The target was an Rrf2 family transcriptional regulator from Bacteroidota.

Target sequence: MNNVQFATYLHILVLLELNEGSLLSSSYISESININAAIVRKAVGELRQAGLVESKEGKGGGTRLSKAAKEILLSDIYKVINGVSILGKTNSPNPKCPIGKQINSHIIHLYSETEKSLVNHLQKITLEEFAGQFI

Starting minibinder: GLTPEQRRLLRAARAKADRVLAKIRAEPDGPNPHYYNAARSYFAKKFREAGGGDPEVQRAHERFLRELEPLFRAYLRRQARRARQ

This is the structural model for those sequences.
């Protein structure tokens, strides 16, 4: 739960929405979030891979949203945090214990249902709605 | 004229613009450059969505800008004074 990836992605996307029409540099973004510009570039790369932003390289370049903020759901941002359960990893229990033998299949199902609830909540909120709160 | 939906969007945009200006006037230092740019961008978009070619919408947008600009200039004057101290 101490992972800042979601907050970092969301903050980047809010800045891009509130500066629509401009390409934002990693320096500008890093100043606002107060993290290293290299970390911003990595996060931007992940957002680009997910189809949420586009970038122009070189002098005068930067980043902008690749689609309208009203079409970006907060759940889309959560999905960029690929393959990581919010509730964490499981143990490797003793297979000779009747409970230990079975518990991970039940935990994995519980994690899946919990994540579905989280996604269902986040999919009700657009980036446009969220960014409007800062005005 | 505006459609009923456009009229609703115009009323919402004007109402929010008034609230934002009131908030800015209550701030001791006024709108810093980041907030100023974000507010301008946000309302350009909201008024465009309400009917960007319509004269009533254009007047509402221009009115917002006329009220915002002096507040930003006052911020800049205060920053210049602080830099001399």
């Amino acid at each position: 739960m101490n992972n800042v990836q979601f907050a970092t992605y969301l903050h980047i996307l809010v800045l891009l929405e509130l500066n629509e029409g401009s390409l934002l540099s990693s320096s500008y973004i890093s100043e606002s979030i107060n993290i290293n510009a290299a970390i911003v570039r990595k996060a931007v790369g992940e957002l680009r891979q997910a189809g949420l932003v586009e970038s122009k390289e070189g002098k005068g370049g930067g980043t902008r949203l690749s689609k309208a903020a009203k079409e970006i759901l907060l759940s889309d941002i959560y999905k960029v945090i690929n393959g990581v359960s919010i509730l964490g990893k499981t143990n490797s229990p003793n297979p000779k214990c009747p409970i230990g033998k079975q518990i991970n299949s039940h935990i994995i199902h519980l994690y899946s249902e919990t994540e579905k609830s989280l996604v269902n909540h986040l999919q009700k909120i657009t980036l446009e709605e969220f960014a409007g709160q800062f005005i | 004229g505006l459609t009923p939906e456009q009229r609703r969007l115009l009323r919402a945009a004007r109402a929010k613009a008034d609230r934002v200006l009131a908030k800015i006037r209550a701030e001791p230092d006024g709108p810093n450059p980041h907030y100023y740019n974000a507010a301008r961008s946000y309302f350009a978009k909201k008024f465009r969505e309400a009917g960007g070619g319509d004269p009533e919408v254009q007047r509402a947008h221009e009115r917002f800008l006329r009220e915002l600009e002096p507040l930003f200039r006052a911020y800049l004057r205060r920053q210049a004074r602080r830099a001399r101290q």

All structures and effects on binding were computed rather than measured, with each outcome reflecting how a structure prediction model rated the interface.

## Mutant 1: Y42L, R48N

In the starting binder, Y42 on helix 2 lay against target G132 and I135, while R48 formed a salt bridge with target E20. With both swapped, predicted affinity fell sharply, and the starting design remained the running best. The model found no reliable binding arrangement. Losing the aromatic ring, the positive charge or both could have been responsible.

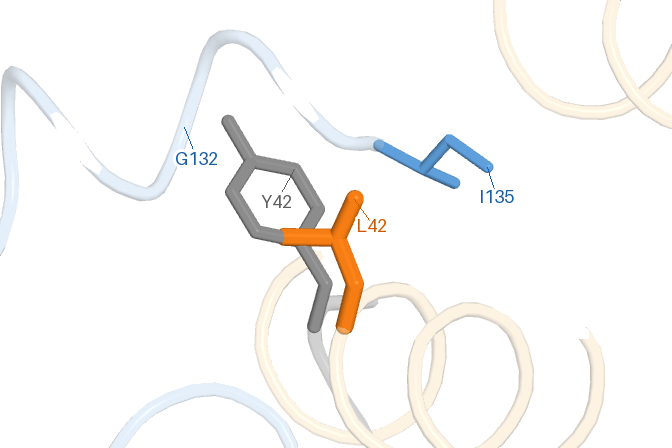
Y42L beside target G132 and I135, with the old side chain gray, the new one orange and target residues blue. In every panel, a dashed line is a polar contact in that particular model; a bond that most other predictions lack is treated as absent in the text.

## Mutant 2: Y35W, A39L, K45N

On binder helix 2, Y35 hydrogen-bonded to the backbone of target I135, A39 grazed that residue, and K45 paired with target E17 and E128. The mutant was predicted to bind far more weakly, and its position was uncertain. Neutral asparagine could not replace the salt bridges, and the two larger side chains may have crowded target I135.

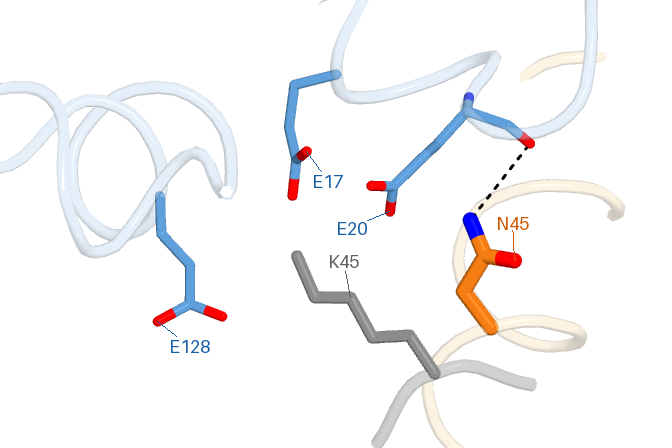
K45N with target E17, E20 and E128.

## Mutant 3: S41G, F72Y

Binder S41 on helix 2 brushed target residues E17 through E20, whereas F72 on helix 3 had no lasting contact. Predicted affinity rose, making this the running best. G41 only grazed target L18, but binder H34 gained a hydrogen bond to the backbone of target Y28, and binder N37 also bonded to Y28. Removing the serine side chain may have let the helix settle, although a contribution from F72Y could not be excluded.

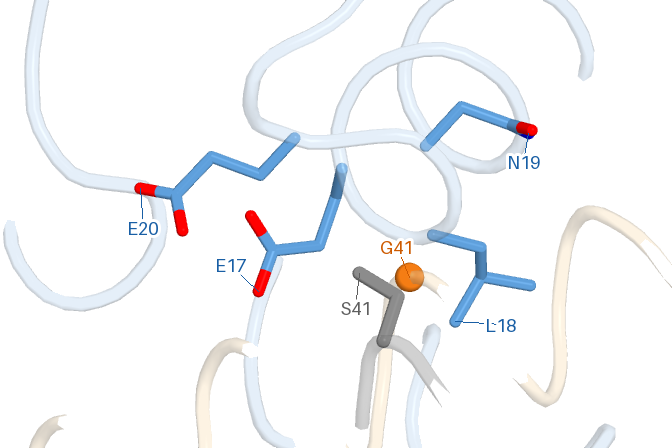
S41G near target E17, L18, N19 and E20.

## Mutant 4: A39D, F43L

Both helix 2 residues faced target I135, with A39 just reaching it and F43 resting against it. The mutant was far inferior by the score and was set aside. No dependable complex emerged. Aspartate plausibly brought a charge into a nonpolar contact, while leucine may have covered the isoleucine less well than the ring had.

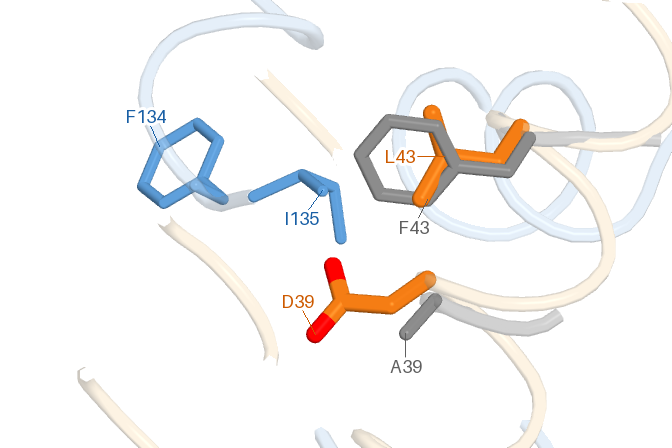
F43L and A39D overlaid on the earlier design's pose, beside target F134 and I135.

## Mutant 5: A38V, Y42K

In the running best, A38 sat against target L18, and Y42 spanned target L18 and I135. Predicted affinity decreased steeply, and the binder could not be placed with confidence. Branched valine may have needed more room than alanine, and lysine was probably a poor substitute for a ring between hydrophobic side chains.

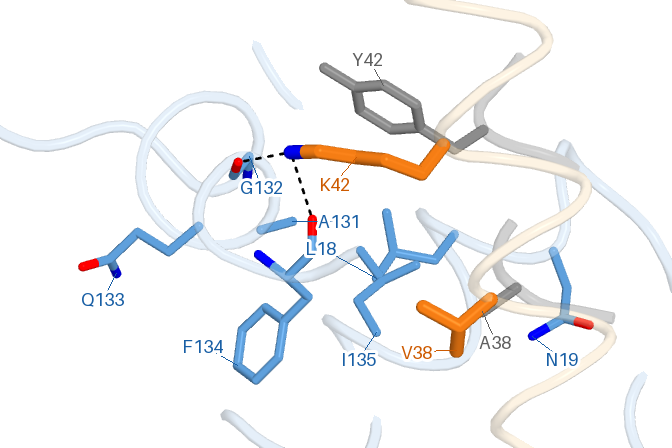
Y42K and A38V with target L18, N19 and A131 through I135.

## Mutant 6: K23H, F43V

Binder K23 on helix 1 now only skimmed target I135, against which F43 packed. This pair of swaps was predicted to bind much more weakly, leaving no trustworthy contacts to inspect. As in mutant 4, a smaller aliphatic residue had replaced F43, suggesting that the ring mattered, though neither mutant changed it alone.

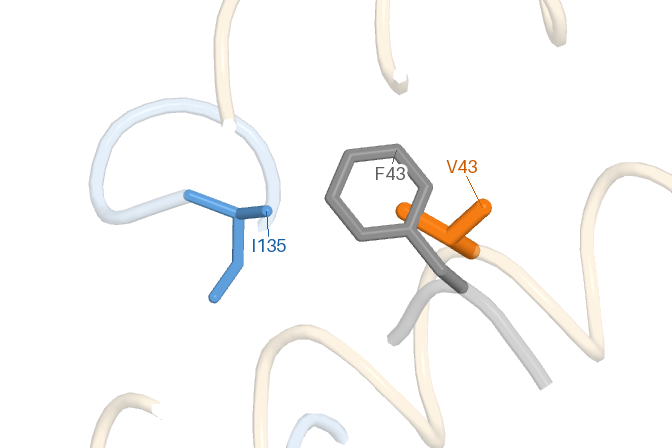
F43V beside target I135.

## Mutant 7: H34M, N37G

Early in binder helix 2, H34 lay against target Y28, E31 and S32, and both H34 and N37 hydrogen-bonded to Y28. Predicted affinity fell, so neither swap was kept. M34 still touched target Y28, but both hydrogen bonds vanished, a likely cost of removing the polar groups. Target E20 also changed its salt-bridge partner from binder R48 to K45.

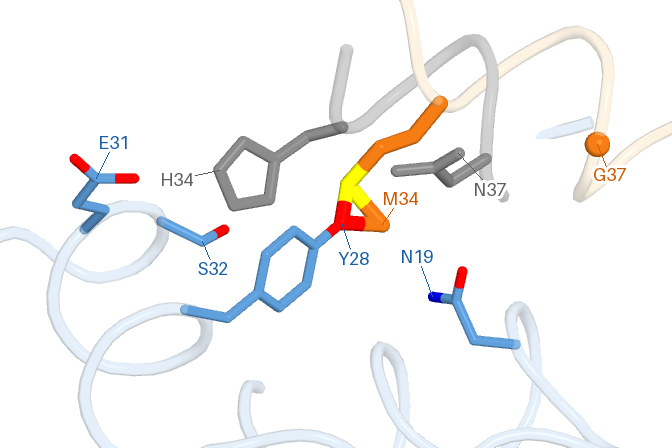
H34M and N37G with target N19, Y28, E31 and S32.

## Mutant 8: H34F, F43R

These swaps altered the binder's H34, at target Y28, E31 and S32, and its F43, at target I135. The result was greatly inferior by the score, with no convincing bound structure. Phenylalanine lacked histidine's hydrogen-bonding nitrogens, and arginine put a charge at a hydrophobic contact, so either could have done the damage.

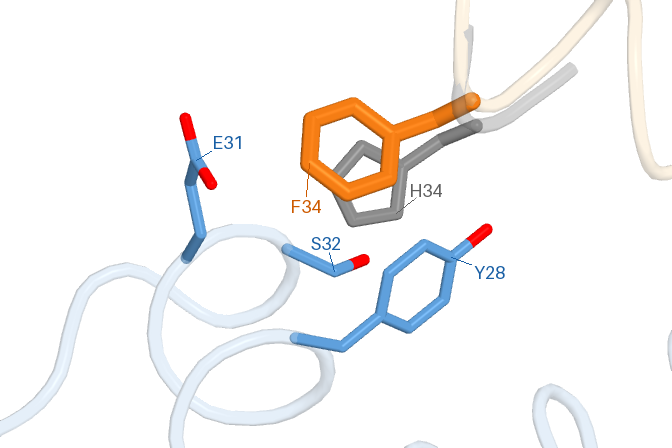
H34F near target Y28, E31 and S32.

## Mutant 9: K16R, K46G

Binder K16 on helix 1 hydrogen-bonded to the backbone of target G132 and leaned on I135. K46 on helix 2 scarcely reached target E128. Predicted affinity fell a long way, and the binding geometry was unresolved. Arginine's broader tip may not have suited the backbone contact, or glycine may have loosened helix 2.

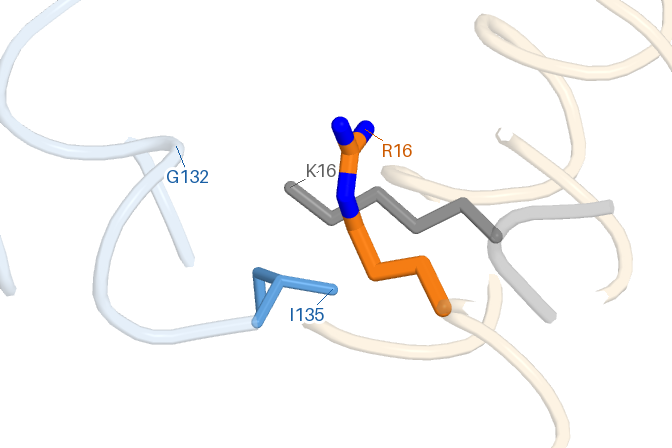
K16R with target G132 and I135.

## Mutant 10: E27M, P31Y, G41S

Binder loop residues E27 and P31 had no stable target contact, while G41 lightly touched target L18. The mutant was predicted to bind more weakly and was dropped. The loop remained out of contact, S41 grazed target E20, and binder H34 lost its backbone bond to target Y28 and its packing against E31 and S32. This partly reversed mutant 3, supporting a role for glycine without isolating it.

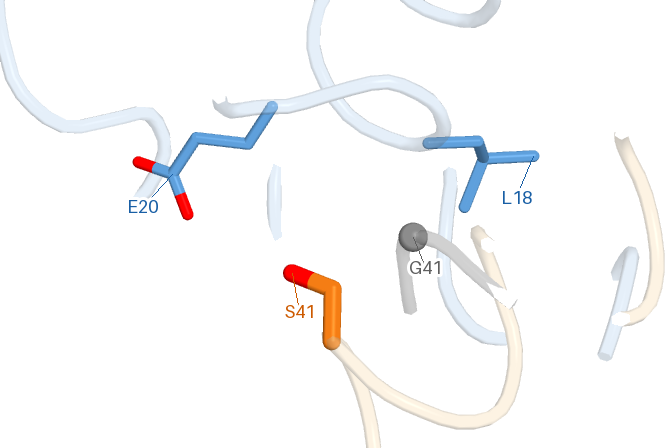
G41S beside target L18 and E20.

## Mutant 11: K16R, G41D

Binder K16, which met target G132 and I135, was swapped along with G41, next to target L18. Predicted affinity decreased greatly, and no reliable placement was found. Aspartate added bulk and negative charge near target E17 and E20, a plausible conflict. Suspicion also grew around K16R, which had now accompanied two large losses.

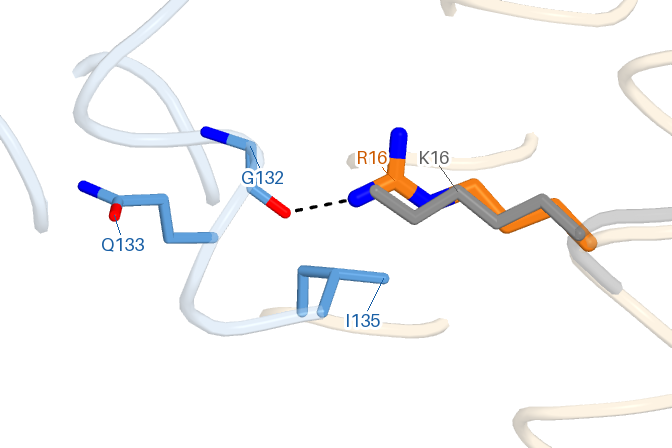
K16R near target G132, Q133 and I135.

## Mutant 12: H34R, Y42H, F43A

Three binder rings were replaced: H34 at target Y28, E31 and S32, Y42 at target L18 and I135, and F43 at I135. The mutant was predicted to bind far more weakly. Its contacts could not be trusted, but shrinking Y42 and F43 probably stripped away hydrophobic cover, and H34R may have added to the loss.

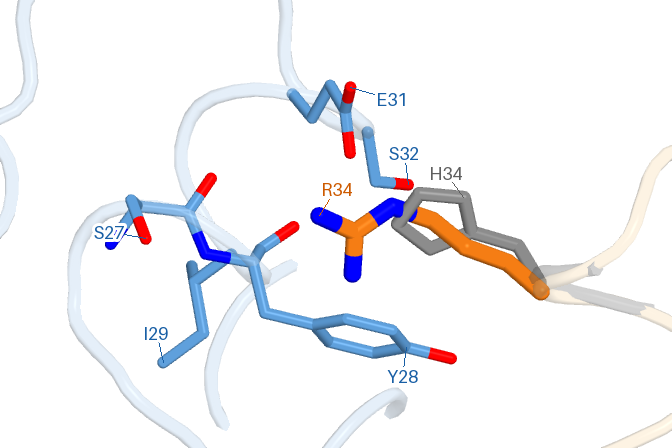
H34R overlaid on the earlier design's pose, near target Y28, E31 and S32.

## Mutant 13: K23R, A26R

On binder helix 1, K23 made only glancing contact with target I135, and A26 had no consistent partner. Predicted affinity increased, and both swaps joined S41G and F72Y in the running best. R23 hydrogen-bonded to the backbone of target I135, as K23 had in the starting design. Arginine's longer reach probably restored that bond. R26 stayed out of contact but could have helped indirectly.

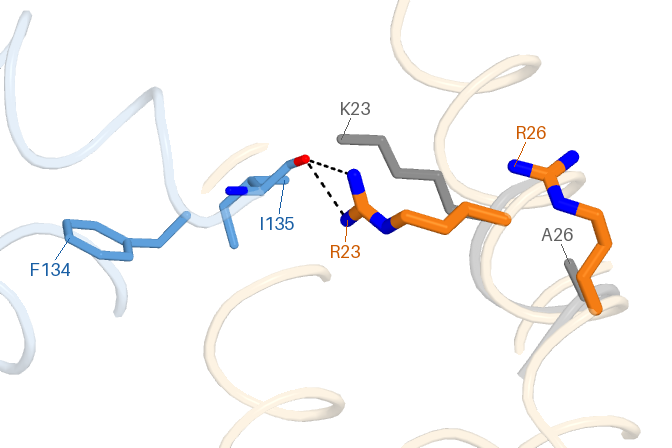
K23R and A26R with target F134 and I135.

## Mutant 14: F43W, K45F, R48T

Binder F43 rested on target I135, K45 paired with target E17 and E128, and R48 with target E20. Against the new running best, this mutant was far inferior by the score and had no well-defined pose. Removing both positive charges likely left the glutamates without partners, and tryptophan may have been too bulky.

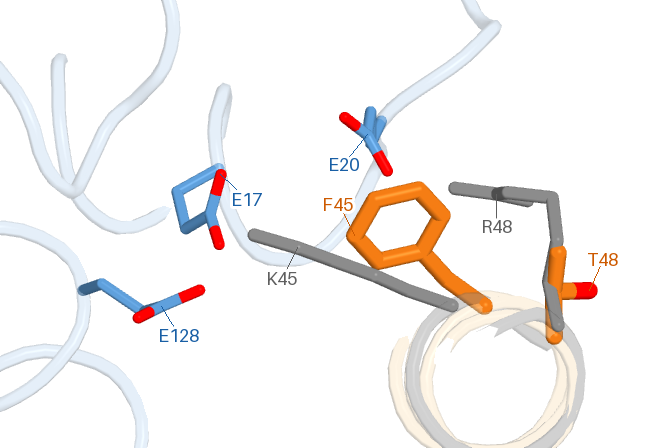
K45F and R48T overlaid on the earlier design's pose, beside target E17, E20 and E128.

## Mutant 15: P33N, K45M

Binder P33, near the start of helix 2, brushed target Y28, while K45 bridged target E17 and E128. Predicted affinity fell heavily, and the modelled complex was unreliable. Methionine resembled lysine in shape but lacked its charge, pointing to the salt bridges, although P33N may have contributed.

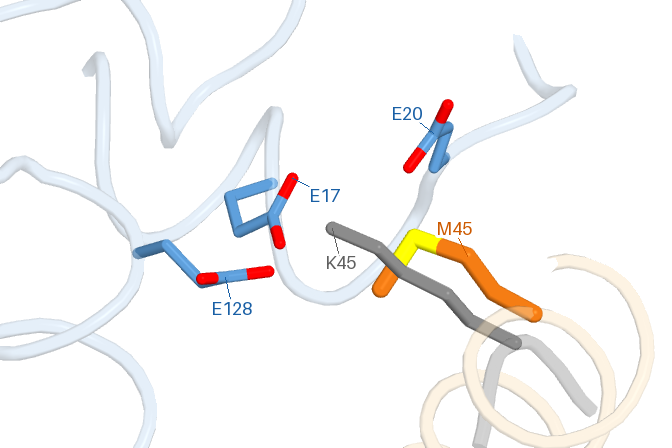
K45M with target E17, E20 and E128.

## Mutant 16: K16T, K46H

The binder's K16 reached target G132 and I135, and its K46 skirted target E128. The mutant was predicted to bind much more weakly, with no clear docking position. Threonine was probably too short to reach the target backbone. Each mutant that replaced K16 fared badly, though always alongside another swap.

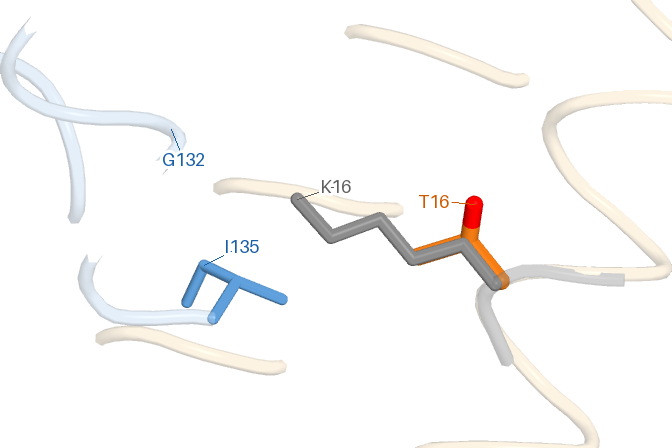
K16T beside target G132 and I135.

## Mutant 17: G41A, K45E

Binder G41 lay just within reach of target L18, and K45 engaged target E17 and E128. Predicted affinity decreased sharply, and the swaps were discarded. No credible complex remained to examine, but reversing the charge likely turned attraction into repulsion. Any cost of alanine's methyl group could not be separated out.

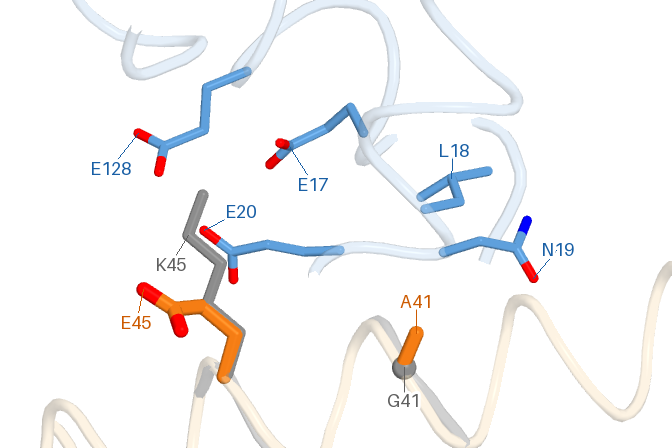
K45E and G41A overlaid on the earlier design's pose, with target E17 through E20 and E128.

## Mutant 18: P31Y, P33R, L76E

Binder P33 grazed target Y28, while P31 in the loop and L76 on helix 3 lacked persistent contacts. The mutant was predicted to bind far more tightly and became the running best. R33 lay against target Y28 and formed a salt bridge with target E31, a combination suited to its long chain and charged tip. Binder Y31 and E76 made no lasting contact, so P33R was the likeliest explanation, though it was never tested alone.

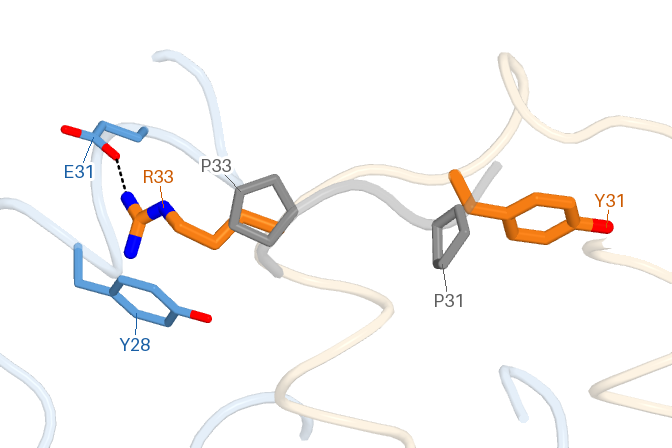
P33R and P31Y with target Y28 and E31.

## What the predictions favored

Mutant 18 was the overall best, far superior to the start by the score and with a confidently modelled interface. It carried K23R, A26R, P31Y, P33R, S41G, F72Y and L76E.

Final sequence: GLTPEQRRLLRAARAKADRVLARIRREPDGYNRHYYNAARGYFAKKFREAGGGDPEVQRAHERFLRELEPLYRAYERRQARRARQ

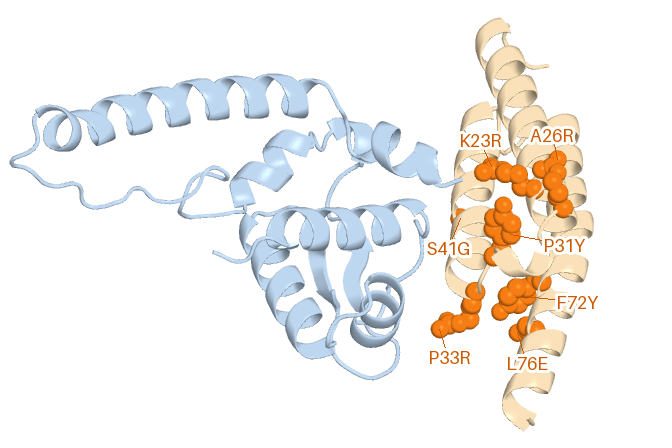
The final complex, with the target pale blue, the binder pale orange and side chains that differ from the start as orange spheres.

The predictions favored hydrophobic cover for target I135 from binder V20, Y35, Y42 and F43, and for target L18 from Y42 and a small A38. Long basic side chains, the binder's K16 and R23, reached the target backbone at G132 and I135. Around target Y28, the preferred binder residues were the hydrogen-bonding H34 and N37, perhaps assisted by glycine at 41.

The target's glutamates were best met by positive charges, with binder R33 facing E31, K45 facing E17 and E128, and R48 facing E20. Because swaps always came in groups, each preference remained an inference. Taken together, the predictions argued against neutralizing or reversing these charges, replacing K16, H34, Y42 or F43, and placing acidic residues at binder positions 39 or 41.